# Fitting a minibinder to a bacterial TIR domain

The surface in question runs along the target's first strand, across the neighbouring helix and over a long stretch of loop. It belongs to a TIR domain-containing protein from Gammaproteobacteria. The 64-residue starting binder covers it with three strands and a helix, pairing backbone with backbone at the strand edges.

Target sequence: MTKKVFISYSHKDEAFKDSLIEYLSSLKRRGVIESWNDREIKAGDEWSDEINAHLNDADIVLLLISSSFNASEYCTSTELKGALEKHENSEALVIPIILRACDWQDLPYSKLQGLPKDGRPIQSWGDEDEAWLDVIGGIKKSIENFKKKIMPSKQA

Starting binder: QPPPYDPNIRPLVLEILDDGRFNATWQLEDPRGRPWIARIRGATAREIREFEREIDRRLRAAAQ

This is the structural model for those sequences.
């Protein structure tokens, strides 16, 4: 089963996104060797249907939360509201990851349990590697709980 | 139509492969608001980081 993850982050938090991806790769790493890969960078006048299909098909949505992210129009967008509604209906799994201390209690995702544990921002941990390990463990646990919710034997 | 994006927010679709590599697709805007798509398949985390730097270079060049 391919795990397709939608990640939304502020460009200002690119380094945190890099760390997240490094820790995600370590979950399945098996002596990865640099190799040829297919790359494409394309300008256009409209969004591609393929990209929209990928975005709509994601089962897991990670929100990288910071003051930069919270200042964006995305936080009040119809798109985020739609993702949160899917989460409540068990059609998608939305997980906030708190990067830096910020006030997010009045935002639409404030009702979700954030990661790392207790919603402690990654920057507040004494060891950032431990914070990322806690995030990865939390993602795994959330995925496991999500699968239990949608198993056919649990349908009412 | 896709919903409006804040140009400072980057949507990234990441597919995690069984060997720990990724397929990654970004939806981006250049400084003129022009939509861009960037895709890399079968990449390590380091290759994804390096590819995003190349994307940023291309977007800045397009503004000139």
């Amino acid at each position: 089963m391919t795990k397709k993850v939608f990640i939304s982050y502020s460009h200002k938090d690119e380094a945190f996104k890099d760390s997240l991806i490094e820790y995600l790769s370590s979950l399945k790493r098996r002596g990865v060797i640099e190799s040829w890969n297919d790359r494409e960078i394309k300008a256009g006048d409209e969004w591609s249907d393929e990209i929209n299909a990928h975005l709509n098909d994601a089962d897991i949505v990670l929100l990288l939360i910071s003051s930069s992210f919270n200042a964006s129009e995305y936080c009040t967008s119809t798109e985020l509201k739609g993702a949160l509604e899917k989460h409540e209906n068990s059609e998608a799994l939305v997980i906030p990851i708190i990067l830096r201390a910020c006030d997010w209690q009045d935002l639409p995702y404030s009702k979700l349990q954030g990661l790392p544990k207790d919603g402690r921002p990654i920057q507040s941990w004494g060891d950032e590697d431990e914070a990322w390990l806690d995030v990865i463990g939390g993602i795994k646990k959330s995925i496991e709980n999500f699968k239990k919710k949608i198993m056919p034997s649990k349908q009412a | 139509q896709p919903p409006p994006y804040d140009p400072n927010i980057r949507p990234l679709v990441l597919e995690i492969l069984d060997d720990g590599r990724f397929n990654a697709t970004w939806q981006l805007e250049d400084p003129r608001g022009r939509p861009w798509i960037a895709r890399i398949r079968g990449a390590t985390a380091r290759e994804i980081r390096e590819f995003e730097r190349e994307i940023d270079r291309r977007l800045r060049a397009a503004a000139q």

All structures and effects on binding here are computed, not measured. Each candidate mutates the running best, initially the starting binder, and every mutated residue is the binder's.

## The leading loop and second strand

Candidate 1 has isoleucine in place of Asp6, which packs against and hydrogen-bonds to the target around Ser72 and Glu73, and serine in place of Ile55, which rests on target Ile41. Does this favour or disfavour binding?

Prediction: It disfavours binding, and both mutations are dropped. Ile6 only grazes target His11, and Ser55 hardly reaches target Ile41. Losing either the hydrogen bond or the nonpolar cover could be responsible.

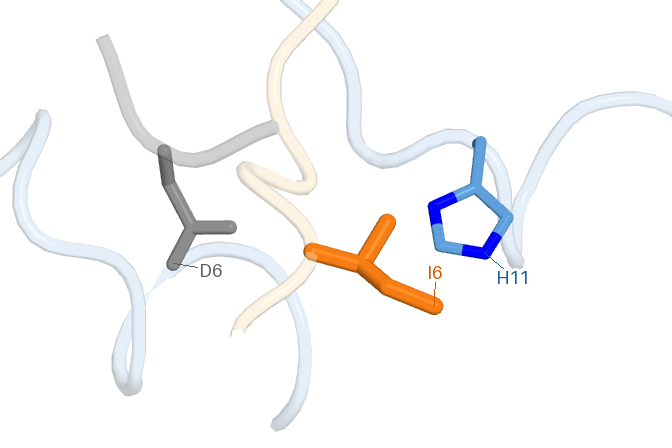
Isoleucine in place of Asp6 near target His11, with the old binder overlaid on the new pose; close-ups show old side chains gray, new ones orange and target residues blue. Only one of the repeated predictions is pictured each time, with dashes for its possible hydrogen bonds; the text follows the consensus of the predictions, so the two can differ.

Candidate 2 has glutamine in place of Pro7, which makes no lasting contact, and phenylalanine in place of Gln27, which lies on target Trp47 and Ile51. Is it a poorer binder than the running best?

Prediction: No, it is a better binder and becomes the running best. Phe27 keeps those partners and adds target Glu50 and His54, while Gln7 finds no steady partner. An aromatic ring probably suits this partly nonpolar patch, though the mutations are not tested separately.

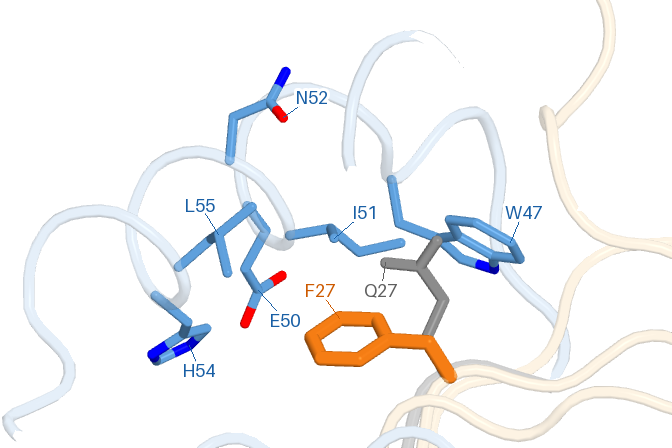
Phenylalanine in place of Gln27, with target Trp47, Glu50, Ile51 and His54.

## The strand edges and their surroundings

Candidate 3 has histidine in place of Pro4 and leucine in place of Gly20, both at the fringe of the interface. It also has tyrosine in place of Ile40, which packs on target Asn37 and Arg39, and glutamine in place of Glu47, which hydrogen-bonds to that asparagine. Could you say whether it attaches better?

Prediction: No, it attaches far less well and is discarded. No reliable pose emerges, so contacts cannot explain why. Leucine might strain a loop that needs glycine's flexibility.

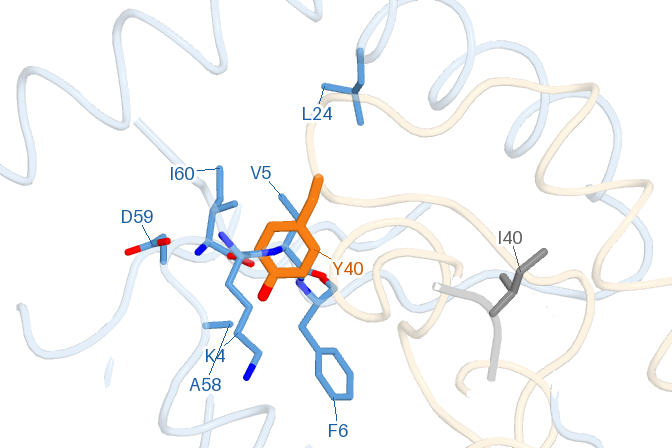
Tyrosine in place of Ile40, overlaid on the earlier pose, with target Lys4, Val5, Phe6 and Leu24.

Candidate 4 has lysine in place of Arg10, which engages target Tyr9 and His11, and glutamate in place of Leu14, which packs on target Ile7 and Ile21. It adds serine in place of Asp18, a salt-bridge partner of target Lys28, and tyrosine in place of Phe27, beside target Trp47. Is binding preserved?

Prediction: No, it is greatly reduced, and the running best stays. The binder's placement is uncertain. Burying glutamate between isoleucines is one plausible cost among the four mutations.

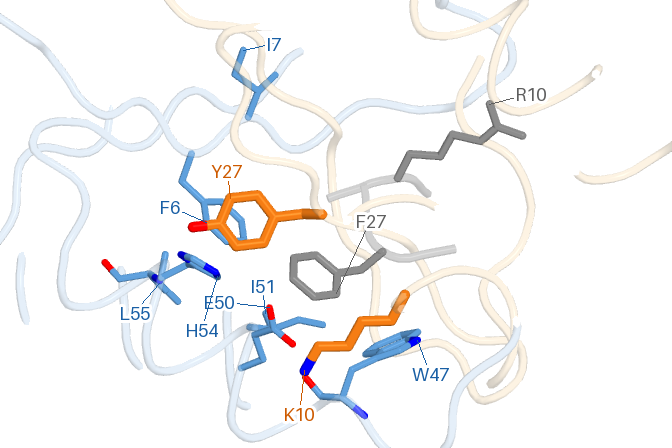
Tyrosine in place of Phe27 and lysine in place of Arg10, overlaid on the earlier pose, with target Phe6, Ile7, Trp47 and His54.

Candidate 5 has alanine in place of Asn8, whose backbone pairs with target His11, and tryptophan in place of Phe22, which covers target Ile21, Leu24 and Ser25. It also has arginine in place of Ala38 and leucine in place of Phe51, both originally against target Ile41. Would you expect these to help engagement?

Prediction: No, they should hinder it severely, and none is kept. Ala8 retains its backbone bond, but the pose shifts: Trp22 leaves target Ile21, Arg38 meets target Trp36, and Leu51 has no steady partner. Uncovering the target's Ile21 and Ile41 probably contributes.

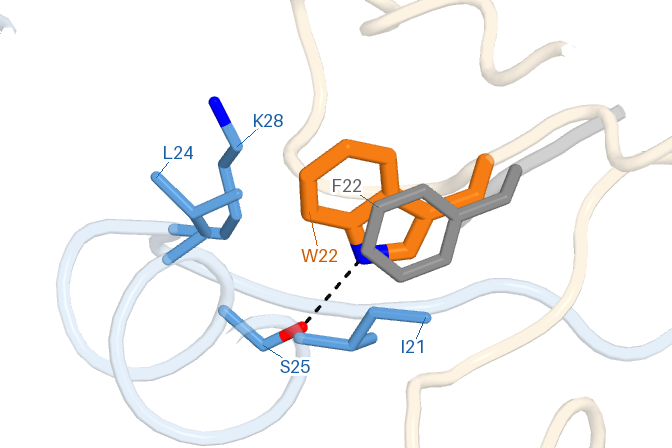
Tryptophan in place of Phe22, with target Ile21, Leu24, Ser25 and Lys28.

Candidate 6 has proline in place of Asn8, backbone-paired with target His11, and phenylalanine in place of Trp26, which hydrogen-bonds to target Tyr9. It adds histidine in place of Trp36, which spans target Ile41 to Ala43, and leucine in place of Ile40, on target Asn37 and Arg39. Is the binder stickier?

Prediction: No, it is less sticky and is set aside. The hydrogen bonds at positions 8 and 26 vanish, consistent with proline's backbone and phenylalanine's ring lacking donors. His36 only skims the loop, and Leu40 loses target Arg39. These losses may add up.

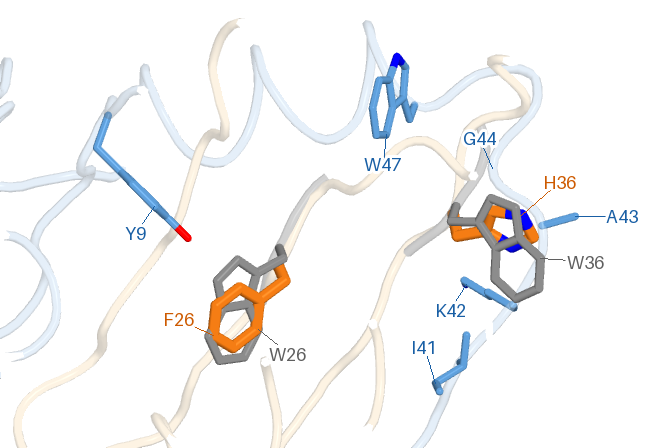
Histidine in place of Trp36 and phenylalanine in place of Trp26, with target Tyr9, Ile41, Lys42 and Ala43.

## The first strand and the helix

Candidate 7 has phenylalanine in place of Pro11, which touches target Phe6, and aspartate in place of Glu47, which hydrogen-bonds to target Asn37 but sits near target Glu34. Does this favour or disfavour binding?

Prediction: It favours binding, giving a new running best. Phe11 packs on target Phe6, Ser8, Ile51 and Tyr74, apparently filling space that proline leaves open. The shorter Asp47 keeps the hydrogen bond without the close like charge. Either change could help.

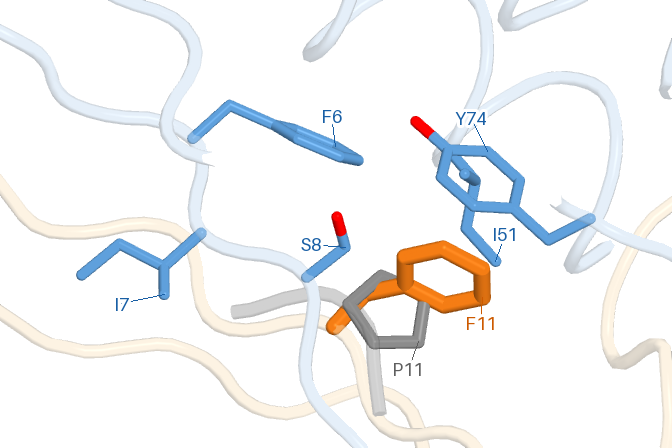
Phenylalanine in place of Pro11, with target Phe6, Ser8, Ile51 and Tyr74.

Candidate 8 has arginine in place of Val13, which packs on target Lys4, Phe6 and His54, and glutamine in place of Arg41, whose backbone pairs with target Asp38. Is it a poorer binder?

Prediction: No, it is about equivalent, so the running best stays. Arg13 gains a salt bridge to target Asp57 but leaves target Phe6 and approaches the positive target Lys4, effects that may cancel. Gln41 keeps the backbone bond.

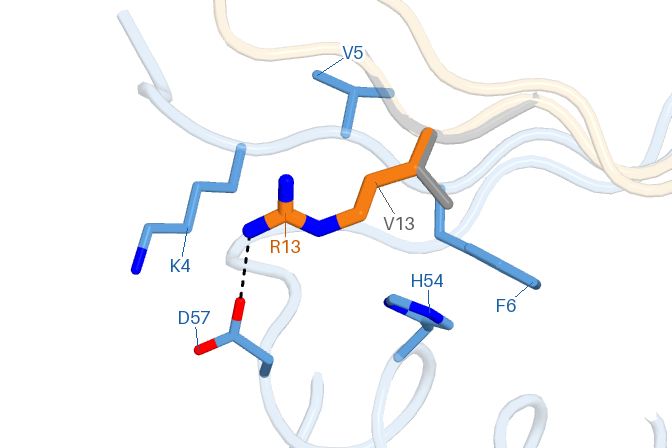
Arginine in place of Val13, with target Lys4, Phe6, His54 and Asp57.

Candidate 9 has proline in place of Gly20 and valine in place of Leu28, both marginal contacts. It adds histidine in place of Arg49, salt-bridged to target Glu22, and lysine in place of Glu52, which bonds to target Tyr9 and Lys17 despite acidic neighbours. Does it attach better?

Prediction: No, it attaches much less well and is dropped. Lys52 forms a salt bridge with target Glu14 but gives up both earlier bonds, while His49 trades its salt bridge for hydrogen bonds to target Asp18 and Glu22. The original charges may fit better, or Pro20 may distort its loop.

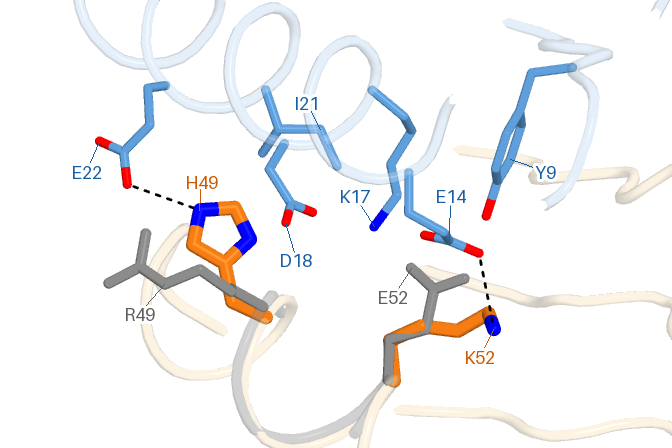
Lysine in place of Glu52 and histidine in place of Arg49, with target Tyr9, Glu14, Lys17, Asp18 and Glu22.

## The loops and third strand

Candidate 10 has leucine in place of Asn8 and proline in place of Arg41, whose backbones pair with target His11 and Asp38, respectively. It also has glutamine in place of Asp19 and glutamate in place of Arg60, which touch little or nothing. Is binding preserved?

Prediction: It is preserved and improved, and this becomes the running best. Leu8 keeps its backbone bond, and binder Asp6 and Gln7 gain bonds to target Lys12 and Ser10. Pro41 exchanges its bond for packing on target Trp36, Asp38 and Arg39; Gln19 and Glu60 make no steady contact. Better-seated loops may explain the gain.

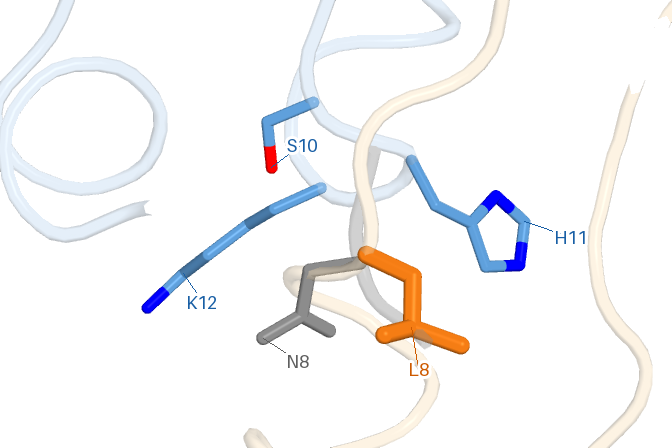
Leucine in place of Asn8, with target Ser10, His11 and Lys12.

Candidate 11 has glycine in place of the peripheral Leu28, and arginine in place of both Pro35 and Trp36, which lie along target Ile41 to Trp47. It adds glutamate in place of Arg39, which pairs with the backbone of target Glu40 and salt-bridges to target Glu50. Would you expect this to help engagement?

Prediction: No, it should hinder it greatly, and nothing is carried forward. The strand slips: Arg35 now pairs with target Ile41 and Glu39 with target Asn37, while Arg36 salt-bridges to target Asp38. The new bonds apparently cannot make up for the original alignment.

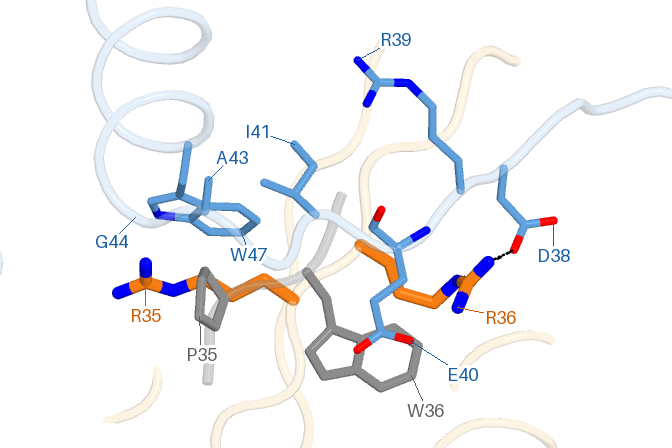
Arginine in place of Trp36 and Pro35, with target Asp38, Arg39, Glu40, Ile41 and Trp47.

Candidate 12 has leucine in place of Arg39, which contacts target Trp36, Glu40 and Glu50, and aspartate in place of Ile55, on target Ile41. Is the binder stickier?

Prediction: No, it is far less sticky and is discarded. Leu39 loses both the backbone pairing and the salt bridge, and Asp55 has no steady partner. As with serine earlier, a small polar residue at 55 seems a poor cover for target Ile41.

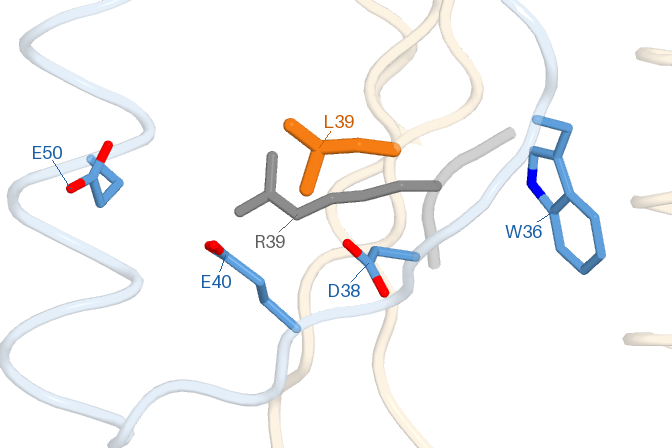
Leucine in place of Arg39, with target Trp36, Asp38, Glu40 and Glu50.

## Side chains across the sheet

Candidate 13 has lysine in place of Arg10, on target Tyr9 and His11, and leucine in place of the peripheral Gly20. It adds histidine in place of Phe27, against target Trp47 and Ile51, and glycine in place of Ala38, on target Ile41. Does this favour or disfavour binding?

Prediction: It strongly disfavours binding and is dropped. Without a dependable pose, the cause stays open. Lys10 and Leu20 each appear in an earlier setback, but never alone.

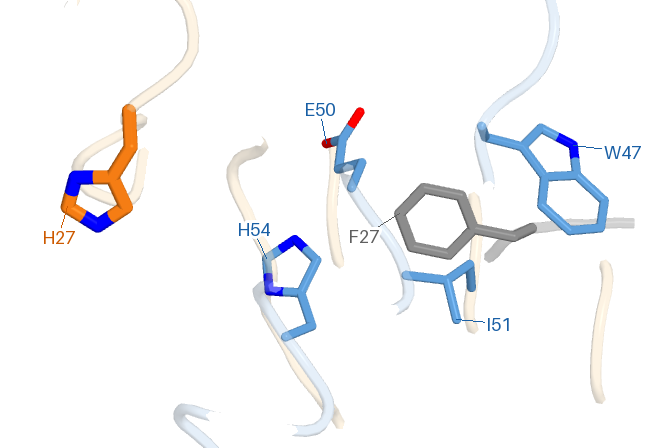
Histidine in place of Phe27, overlaid on the earlier pose, with target Trp47, Glu50, Ile51 and His54.

Candidate 14 has tyrosine in place of both Phe27, which packs from target Trp47 to His54, and Arg58, which touches target Ile41. Is it a poorer binder?

Prediction: No, it is roughly equivalent, and the running best stays. Both tyrosines keep the packing, and Tyr27 adds a hydrogen bond to target His54, while binder Arg39 loses its salt bridge. This tolerance suggests that candidate 4 suffers from its other mutations.

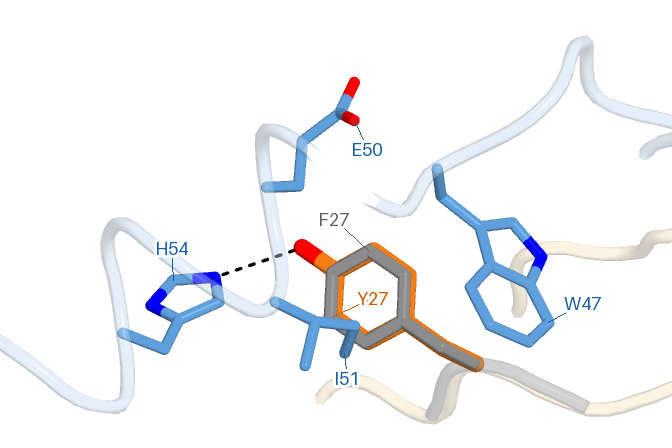
Tyrosine in place of Phe27, with target Trp47, Glu50, Ile51 and His54.

Candidate 15 has lysine in place of Leu8, backbone-paired with target His11, and proline in place of Ala24, which grazes target Trp36. Does it attach better?

Prediction: No, it attaches far less well and is set aside. No trustworthy pose is available to explain this, but proline in the middle of a strand could disrupt the binder's own sheet.

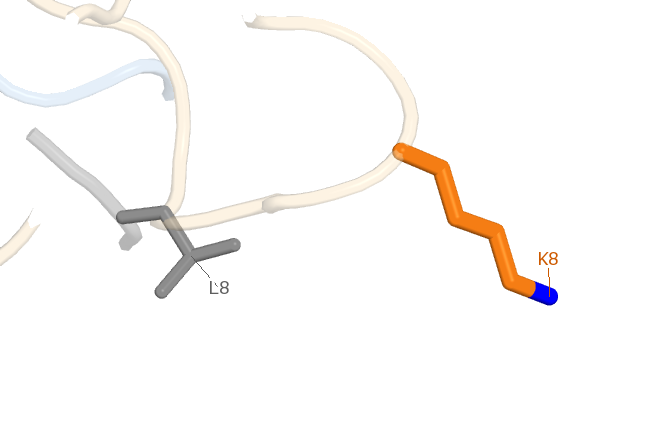
Lysine in place of Leu8, overlaid on the earlier pose, with no target residue close enough to draw.

Candidate 16 has valine in place of Phe11, nestled among target Phe6, Trp47, Ile51 and Tyr74, and lysine in place of Leu12, which pairs with target Ile7 and packs on target Lys17. Is binding preserved?

Prediction: No, it is sharply reduced, and neither mutation is kept. The pose is uncertain. Valine probably underfills the aromatic pocket, and Lys12 could repel target Lys17.

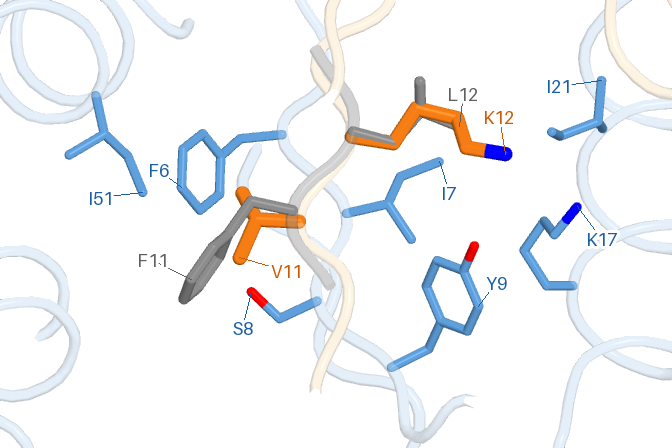
Lysine in place of Leu12 and valine in place of Phe11, with target Phe6, Ile7, Lys17 and Ile51.

Candidate 17 has alanine in place of Ile9, which packs among target Tyr9, Phe69 and Tyr74, and phenylalanine in place of Leu12, beside target Lys17. It adds asparagine in place of the peripheral Leu28 and tyrosine in place of Phe51, on target Arg39 and Ile41. Would you expect these to help engagement?

Prediction: No, they should hinder it badly, and the running best stays. No convincing pose forms. Ala9 may leave a cavity, or Phe12 may crowd the strand pairing.

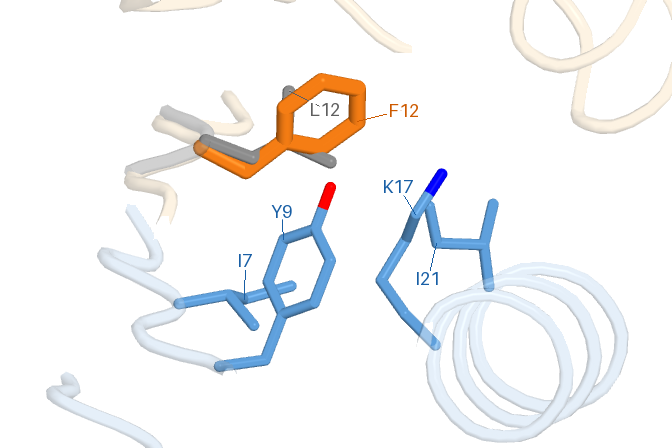
Phenylalanine in place of Leu12, with target Ile7, Tyr9, Lys17 and Ile21.

Candidate 18 has alanine in place of Leu14, on target Ile7 and Ile21, and serine in place of the peripheral Leu28. It adds glutamine in place of Ala38, against target Ile41, and leucine in place of Glu52, bonded to target Tyr9 and Lys17. Is the binder stickier?

Prediction: No, it is much less sticky and is discarded. Its placement is unreliable, so lost packing at 14 and lost polar bonds at 52 remain only possible causes.

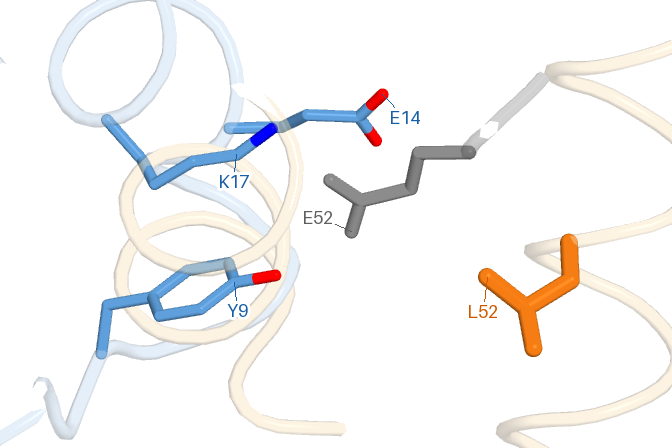
Leucine in place of Glu52, overlaid on the earlier pose, with target Tyr9, Glu14 and Lys17.

## The whole interface

Candidate 10 is the overall best, with a confidently modelled interface and far better predicted binding than the start. It carries Gln7, Leu8, Phe11, Gln19, Phe27, Pro41, Asp47 and Glu60.

Its sequence: QPPPYDQLIRFLVLEILDQGRFNATWFLEDPRGRPWIARIPGATARDIREFEREIDRRLEAAAQ

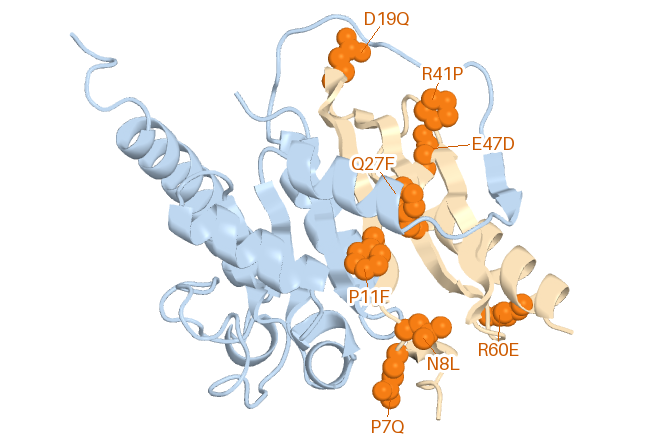
The whole final complex, target pale blue and binder pale orange, with side chains that differ from the start as orange spheres.

The predictions favour a binder that pairs backbones along two edges: its first strand with target Lys3 to Tyr9, and its third with target Glu40 to Gly44. They favour aromatic rings at binder positions 11 and 27, around target Trp47 and Ile51, with either phenylalanine or tyrosine at 27. Nonpolar binder residues complete the fit: Ile9 against target Phe69 and Tyr74, Leu12 beside target Lys17, Leu14 and Phe22 on target Ile21, and Trp36, Ala38, Phe51 and Ile55 around target Ile41. The preferred polar pattern pairs binder Glu52 with target Tyr9 and Lys17, and binder Arg49 with target Glu22.

Because the mutations come in groups, individual preferences remain inferences. The predictions argue against shrinking or charging the nonpolar anchors, replacing Gly20, putting proline mid-strand, and gaining a salt bridge at the expense of the strands' alignment.